# Mutating a minibinder against an Actinomycetes DUF4258 domain-containing protein

Target sequence: MPRKITIHGEERLRQRGITREDVESALNRPHRVKPGQLGSKWVYGYDTEGRILKVCISTNDENTVITAARPDSN

Starting binder, 78 residues: DNPREEIRRKVKENIREAIIAFLGDIGDLIDKLVKGLARNPGDRRKRRRIIRDFIRDFIRSVADFLRELARILRKAAQ

A model of the two together, with the target as the first chain:
């Protein structure tokens, strides 16, 4: 089941060098989940290279990826 | 059942998602700024660069958010 990525999320993935495979890997290999604002949550998981990636999803539709970033990016 | 209500619900959801992404981006920028300054207490040149990059990136994030918001509202007016 393909996940929807918002237009903002796709722009951020491109800018940050994060692939759709990285996002799917992190969501399938979660390490920690933290609450987000306005009905979202942050899933910290392992990307395709085993690095931690945080992925923001909507709690109303967990098939919707709002954005993703690497924590501790300085 | 109500096509107009469904459109309004979708617009509200898209705006909420845009706000969430924007707040996440700003939070990350502030964290980067604070950590960068804490890691470079005596380096005047690097601290100035860190601040300059924060301002540039903050302005860019606001512009991206406003562009996305405008796109959502224009699509809703179709």
């Amino acid at each position: 089941m393909p996940r929807k990525i918002t237009i903002h999320g796709e722009e951020r993935l491109r800018q940050r060098g994060i692939t759709r495979e990285d996002v799917e890997s992190a969501l399938n290999r979660p390490h920690r989940v933290k609450p987000g604002q306005l009905g979202s949550k942050w899933v910290y998981g392992y990307d395709t290279e085993g690095r931690i990636l945080k992925v923001c999803i909507s709690t109303n539709d967990e098939n919707t990826v709002i954005t993703a970033a690497r924590p501790d990016s300085n | 059942d109500n096509p107009r209500e469904e459109i309004r619900r979708k617009v509200k959801e898209n705006i909420r998602e845009a706000i969430i992404a924007f707040l996440g981006d700003i939070g990350d920028l502030i964290d980067k700024l604070v950590k960068g300054l804490a890691r470079n207490p005596g380096d005047r040149r690097k601290r100035r660069r860190i601040i300059r990059d924060f301002i540039r990136d903050f302005i860019r994030s606001v512009a991206d958010f406003l562009r996305e918001l405008a796109r959502i509202l224009r699509k809703a007016a179709q």

The site on this DUF4258 protein combined a helical face (H8, E11, R12, R16) with strands and loops (T6, L38, S40, K54, I66). On the binder's first helix, E17, I19, I20 and A21 supplied packing, R16 hydrogen-bonded to the backbone of target L38 and G39, and D25 and D28 formed salt bridges. Its second helix met the target's helical face through D64, E68 and R71.

All structures and binding effects were computed, not measured.

## Mutant 1: I20L

I20L was worth a look because it severely impaired predicted binding. Binder I20 had packed against target L38, S40 and I66, but with leucine no reliable pose emerged. The two residues are isomers, so the position appeared sensitive to shape.

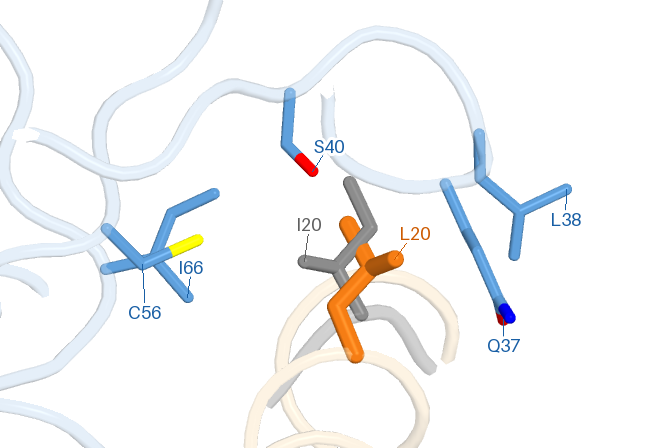
I20L near target L38, S40 and I66, with the old side chain gray, the new one orange and target residues blue. Only one of the repeated predictions is pictured each time, with dashes for its possible hydrogen bonds; the text counts only contacts that most of the models share.

## Mutant 2: D53N

As I read it, D53N was a non-event for predicted binding. Neither side chain kept contact with the target from this second-helix position. Binder R39 gained a hydrogen bond to the backbone of target N74, without evident benefit, and D53 stayed.

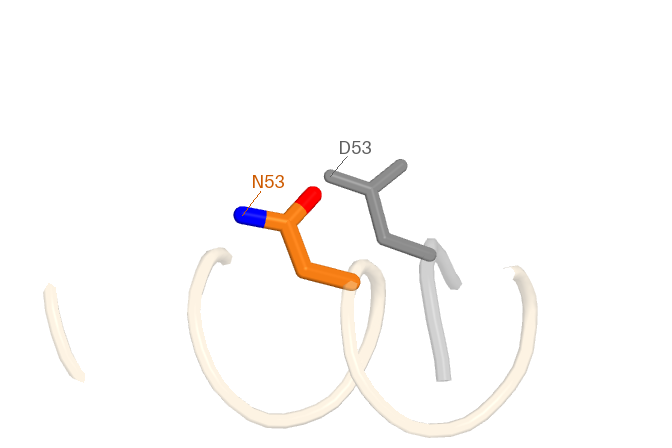
D53N, with no target residue close enough to draw.

## Mutant 3: R16F/I20Q

R16F/I20Q was annotated as strongly affinity-reducing in the prediction, and the complex could not be placed with confidence. Phenylalanine cannot supply binder R16's hydrogen bonds to target L38, G39 and S58, while glutamine put a polar group in I20's largely hydrophobic seat. Either could have been responsible.

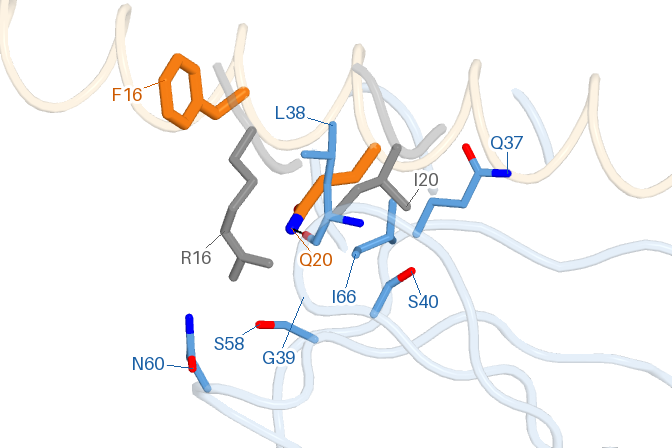
R16F/I20Q near target L38, G39, S40, S58 and I66.

## Mutant 4: E17Y

With E17Y, the complex was predicted to form more readily. Binder E17 had lain against target T6 and I66; tyrosine kept that packing and reached target T64. A broad ring probably covered this uncharged surface better than a carboxylate. This became the best design so far.

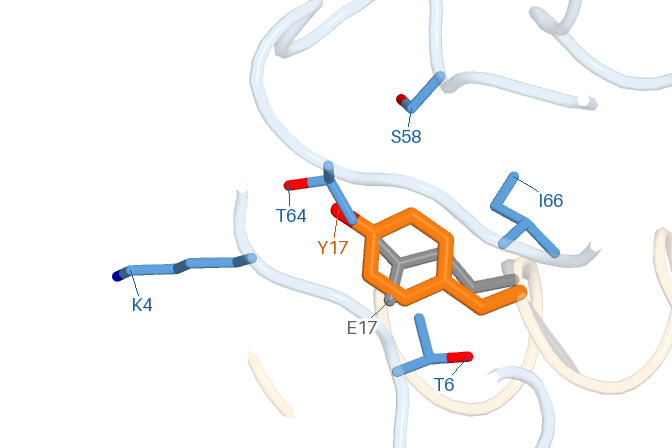
E17Y near target T6, T64 and I66.

## Mutant 5: A21N

The A21N variant's predicted affinity sank far below that of the best design so far. Binder A21 had rested against target H8, and asparagine left no dependable pose. The space probably could not take a larger, polar side chain.

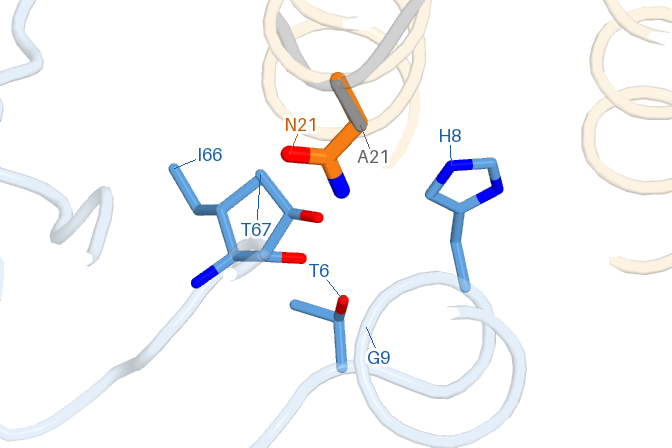
A21N laid onto the earlier design's pose, near target H8, I66 and T67.

## Mutant 6: I20M

Carrying I20M, the binder badly underperformed the best design so far in predicted binding. Its placement became uncertain. Methionine is hydrophobic but flexible and unbranched, suggesting again that target L38, S40 and I66 needed isoleucine's shape.

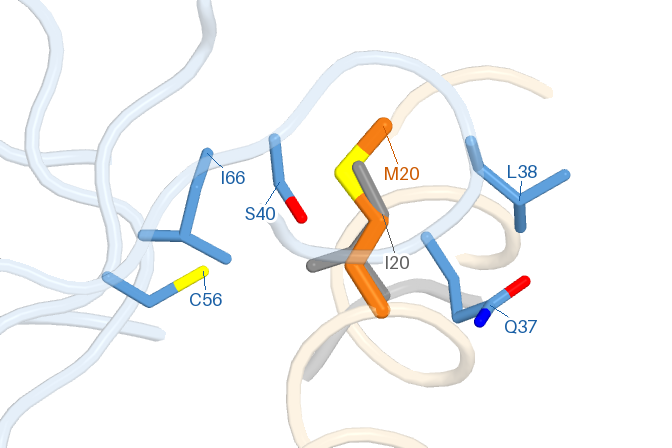
I20M near target L38, S40 and I66.

## Mutant 7: R67Y/E68Y

R67Y/E68Y merited a look because it hardly moved predicted binding. Binder position 67 had no lasting contact before or after. Binder E68, by now only grazing target I7 and H8, became a tyrosine lying against target H8 and E11. That packing brought no net gain, and the pair was dropped.

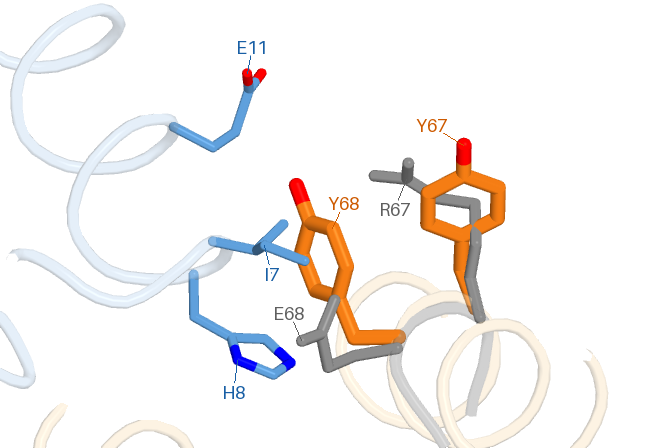
R67Y/E68Y near target I7, H8 and E11.

## Mutant 8: K32R

To my eye, K32R made little difference to computed binding. It kept the positive charge at this first-helix position, and neither side chain held on to the target. K32 stayed.

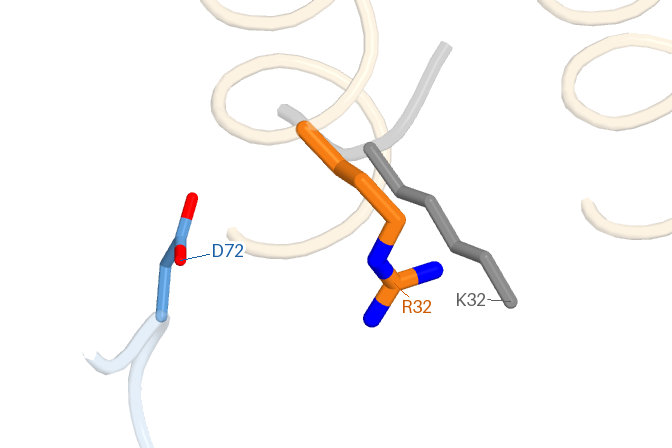
K32R near target D72.

## Mutant 9: A18L/E68H

The predicted annotation for A18L/E68H was strongly affinity-enhancing. Binder A18 had made no stable contact, whereas leucine packed against target H8. Binder H68 replaced glutamate's glancing touch with packing on the same histidine and a hydrogen bond to target E11.

Binder A21 also shifted from target H8 to T67, and binder D64 gained a hydrogen bond to target H8. Enclosing that histidine from both helices, and removing an acid near target E11, may have helped, though neither mutation was isolated. Both were carried forward with E17Y.

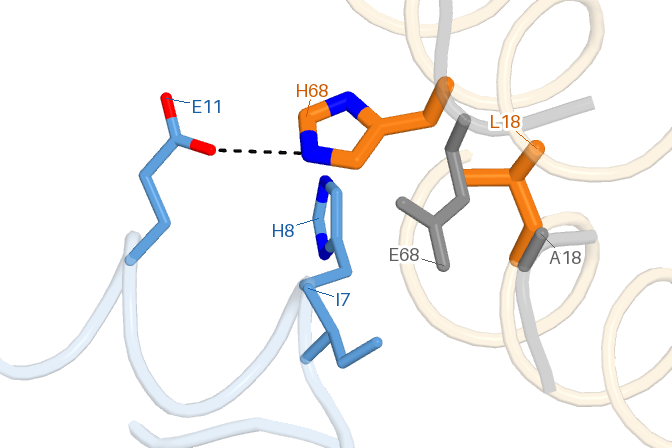
A18L/E68H near target I7, H8 and E11.

## Mutant 10: R71Q

After R71Q, the complex was expected to form about as readily. Binder R71 had only brushed target I7 and E11, and glutamine brushed I7 alone. This contact seemed peripheral, and the mutation was not kept.

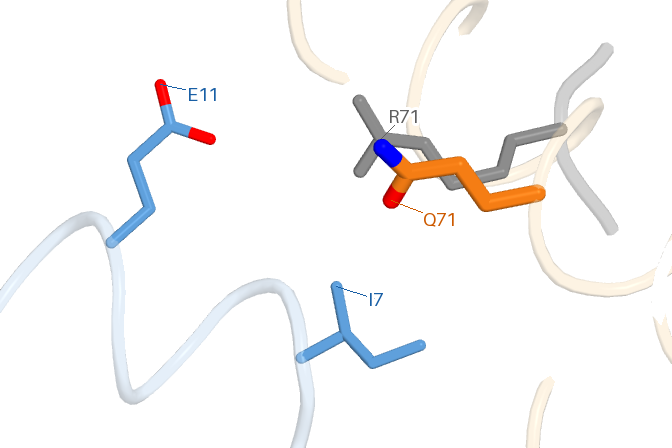
R71Q near target I7 and E11.

## Mutant 11: I20L

On this background, the I20L variant's predicted affinity fell far below that of the best design so far. Leucine did pack against target L38, S40 and I66. However, binder R16 lost its hydrogen bond to target G39, binder I19 left target L38, and binder D64 lost its bond to target H8. The different branching may have unsettled the surrounding fit.

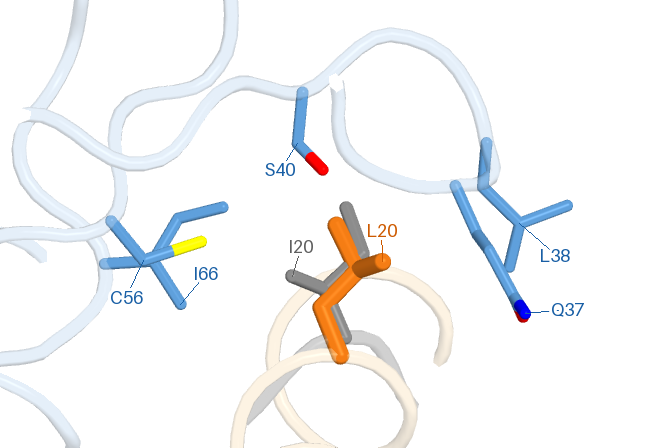
I20L near target L38, S40 and I66.

## Mutant 12: D64Q

With D64Q, the binder underperformed the best design so far in modelled binding. Binder D64 had hydrogen-bonded to target H8 and formed a salt bridge with target R12, while sitting near the like charge of target E11. Glutamine removed that repulsion but made only a hydrogen bond to R12, apparently too little compensation.

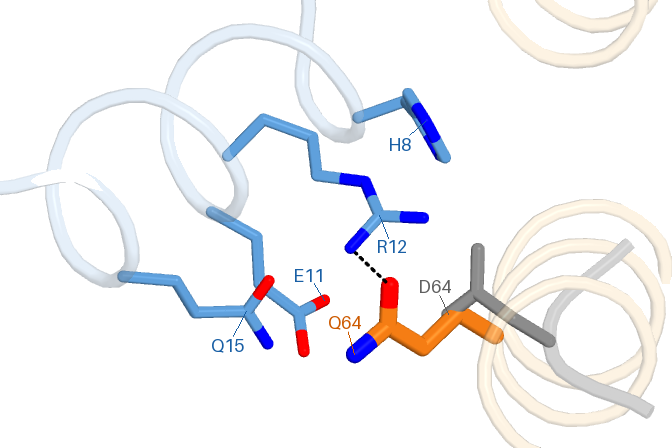
D64Q near target H8, E11 and R12.

## Mutant 13: R60D

R60D was of interest because it left predicted binding essentially unchanged. Even a charge reversal mattered little at this second-helix position, presumably because neither side chain engaged the target. R60 stayed.

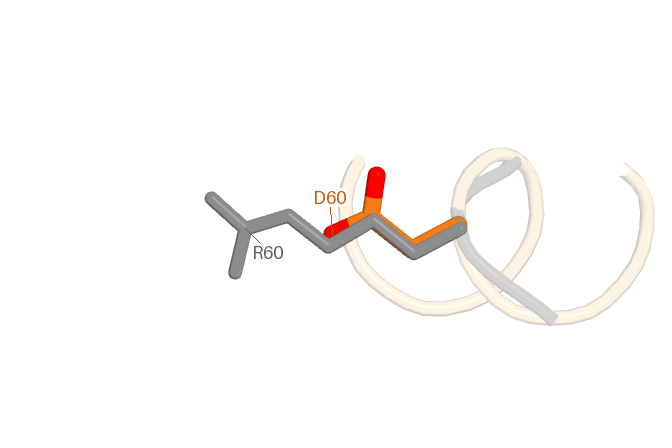
R60D, with no target residue close enough to draw.

## Mutant 14: D28W/D64Q

The way I saw it, D28W/D64Q was a large loss for predicted binding. Tryptophan traded binder D28's salt bridge with target K54 for a hydrogen bond to the backbone of target R70. Binder Q64 hydrogen-bonded to target E11 and R12 and packed against E11. D64Q alone had cost less, suggesting that replacing D28 added to the damage.

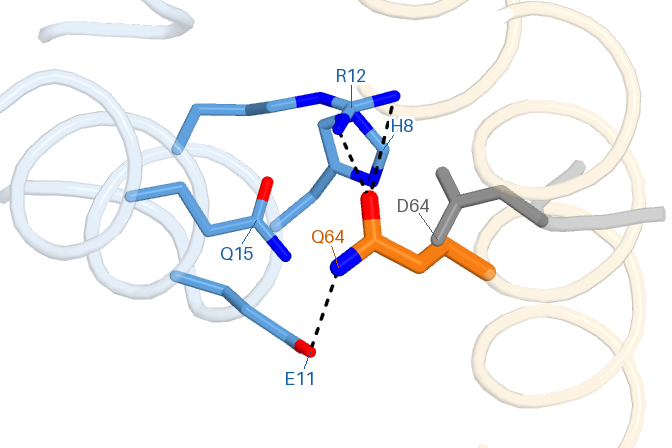
D64Q in the double mutant, near target H8, E11 and R12.

## Mutant 15: D64F

D64F was annotated as strongly affinity-enhancing in the model. Phenylalanine gave up aspartate's hydrogen bond and salt bridge but packed across target H8, E11 and R12. The ring probably covered the histidine and the aliphatic stems of the charged residues, without repelling E11.

Binder Y17 also reached target S58, and binder H68 and R71 settled against target I7, while binder R16 let go of target S58 and N60. This became the best design so far.

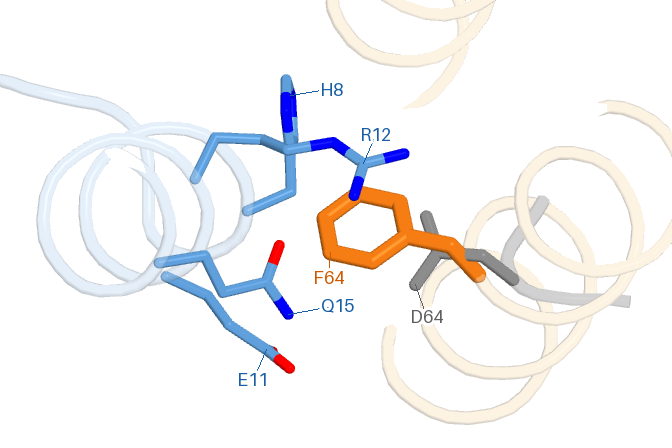
D64F near target H8, E11 and R12.

## Mutant 16: D28F/F64L

With D28F/F64L, the complex was predicted to form far less readily. Binder F28 packed against target N74 in place of the salt bridge to target K54. Binder L64 still touched target H8, E11 and R12, but binder H68 lost its hydrogen bond to E11. The missing charge, the missing ring or both could explain the drop.

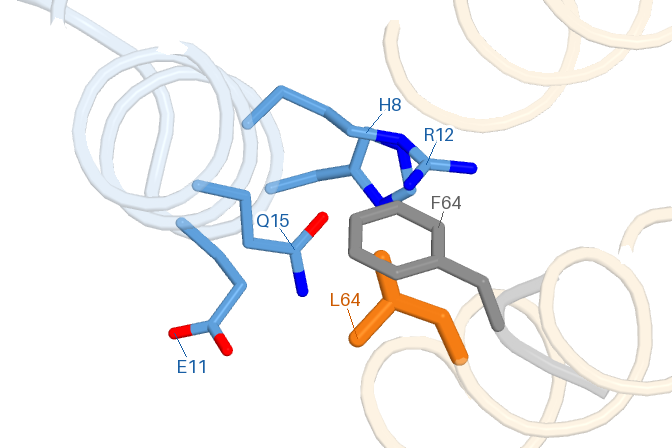
F64L in the double mutant, near target H8, E11 and R12.

## Mutant 17: A38R

The A38R variant's predicted affinity stayed about level with that of the best design so far. Like alanine, the long arginine found no steady target partner from this first-helix position, and it was not retained.

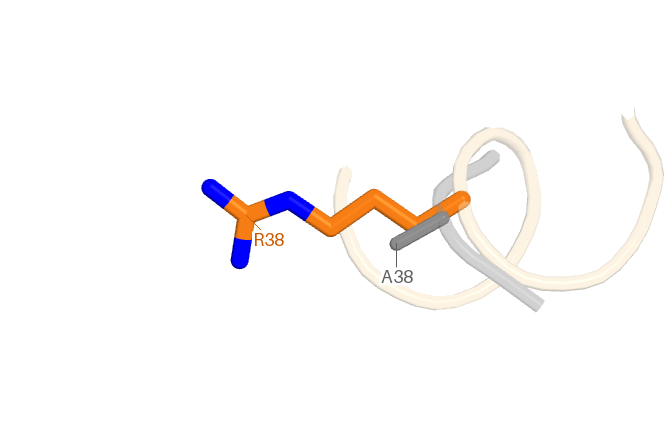
A38R, with no target residue close enough to draw.

## Mutant 18: S61T

Bearing S61T, the binder roughly matched the best design so far in computed binding. Serine and threonine both only skimmed target R12 from the second helix, so the added methyl apparently had little to do. S61 stayed.

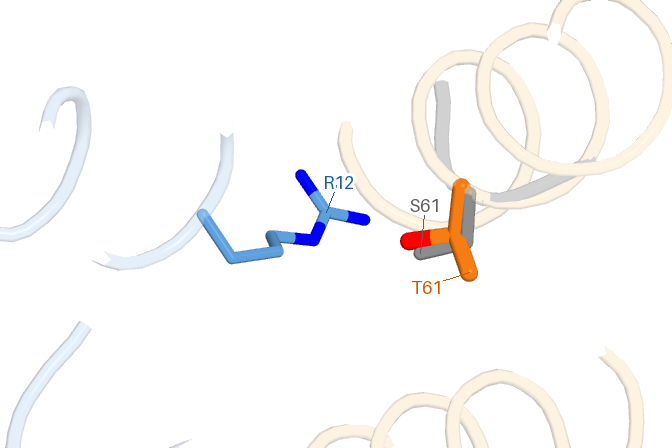
S61T near target R12.

## Mutant 19: L18Y

L18Y deserved a look because it sharply impaired predicted binding. Tyrosine packed against target H8 as leucine had, and binder R16 regained a hydrogen bond to target S58. These contacts did not explain the loss, although the larger ring may have fitted poorly.

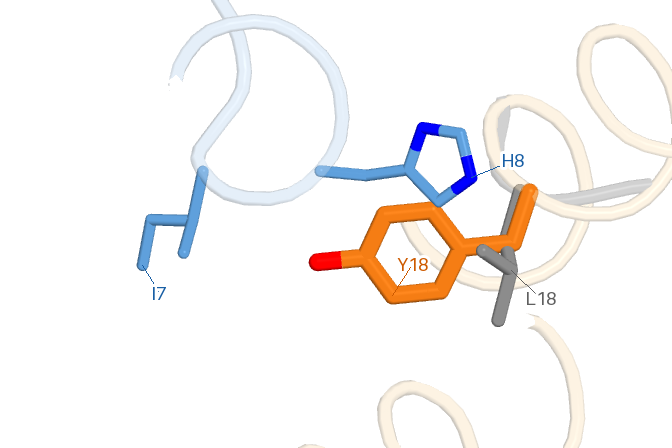
L18Y near target I7 and H8.

## The final design

The best design overall was mutant 15, carrying E17Y/A18L/D64F/E68H. It had a confidently modelled interface and was predicted to bind far better than the starting binder.

Final sequence: DNPREEIRRKVKENIRYLIIAFLGDIGDLIDKLVKGLARNPGDRRKRRRIIRDFIRDFIRSVAFFLRHLARILRKAAQ

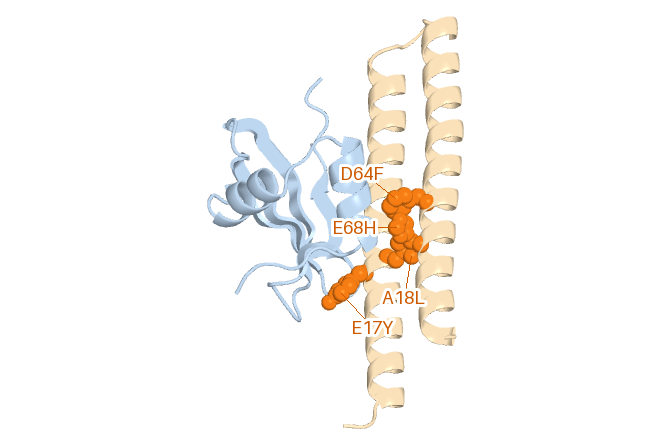
The final complex, with the target pale blue, the binder pale orange and the side chains that differ from the start as orange spheres.

## What this target wants from a binder

On the binder's first helix, the predictions favored isoleucine at 20 against target L38, S40 and I66, tyrosine at 17 over target T6, S58, T64 and I66, and a small alanine at 21. Binder R16 bonded to the target's L38–G39 backbone, binder D25 paired with target R12 and R16, and binder D28 paired with target K54.

Around the target's helical face, they favored phenylalanine at binder position 64, along with the combination of leucine at 18 and histidine at 68, all packing against target H8. Binder H68 and R67 also gave target E11 polar partners.

The predictions argued against leucine or methionine at binder position 20, asparagine at 21, tyrosine at 18 and glutamine at 64. Aromatics at 28 also looked unfavorable, though they were tried only in pairs. The mutations tried at binder positions 32, 38, 53, 60, 61 and 71 made little predicted difference.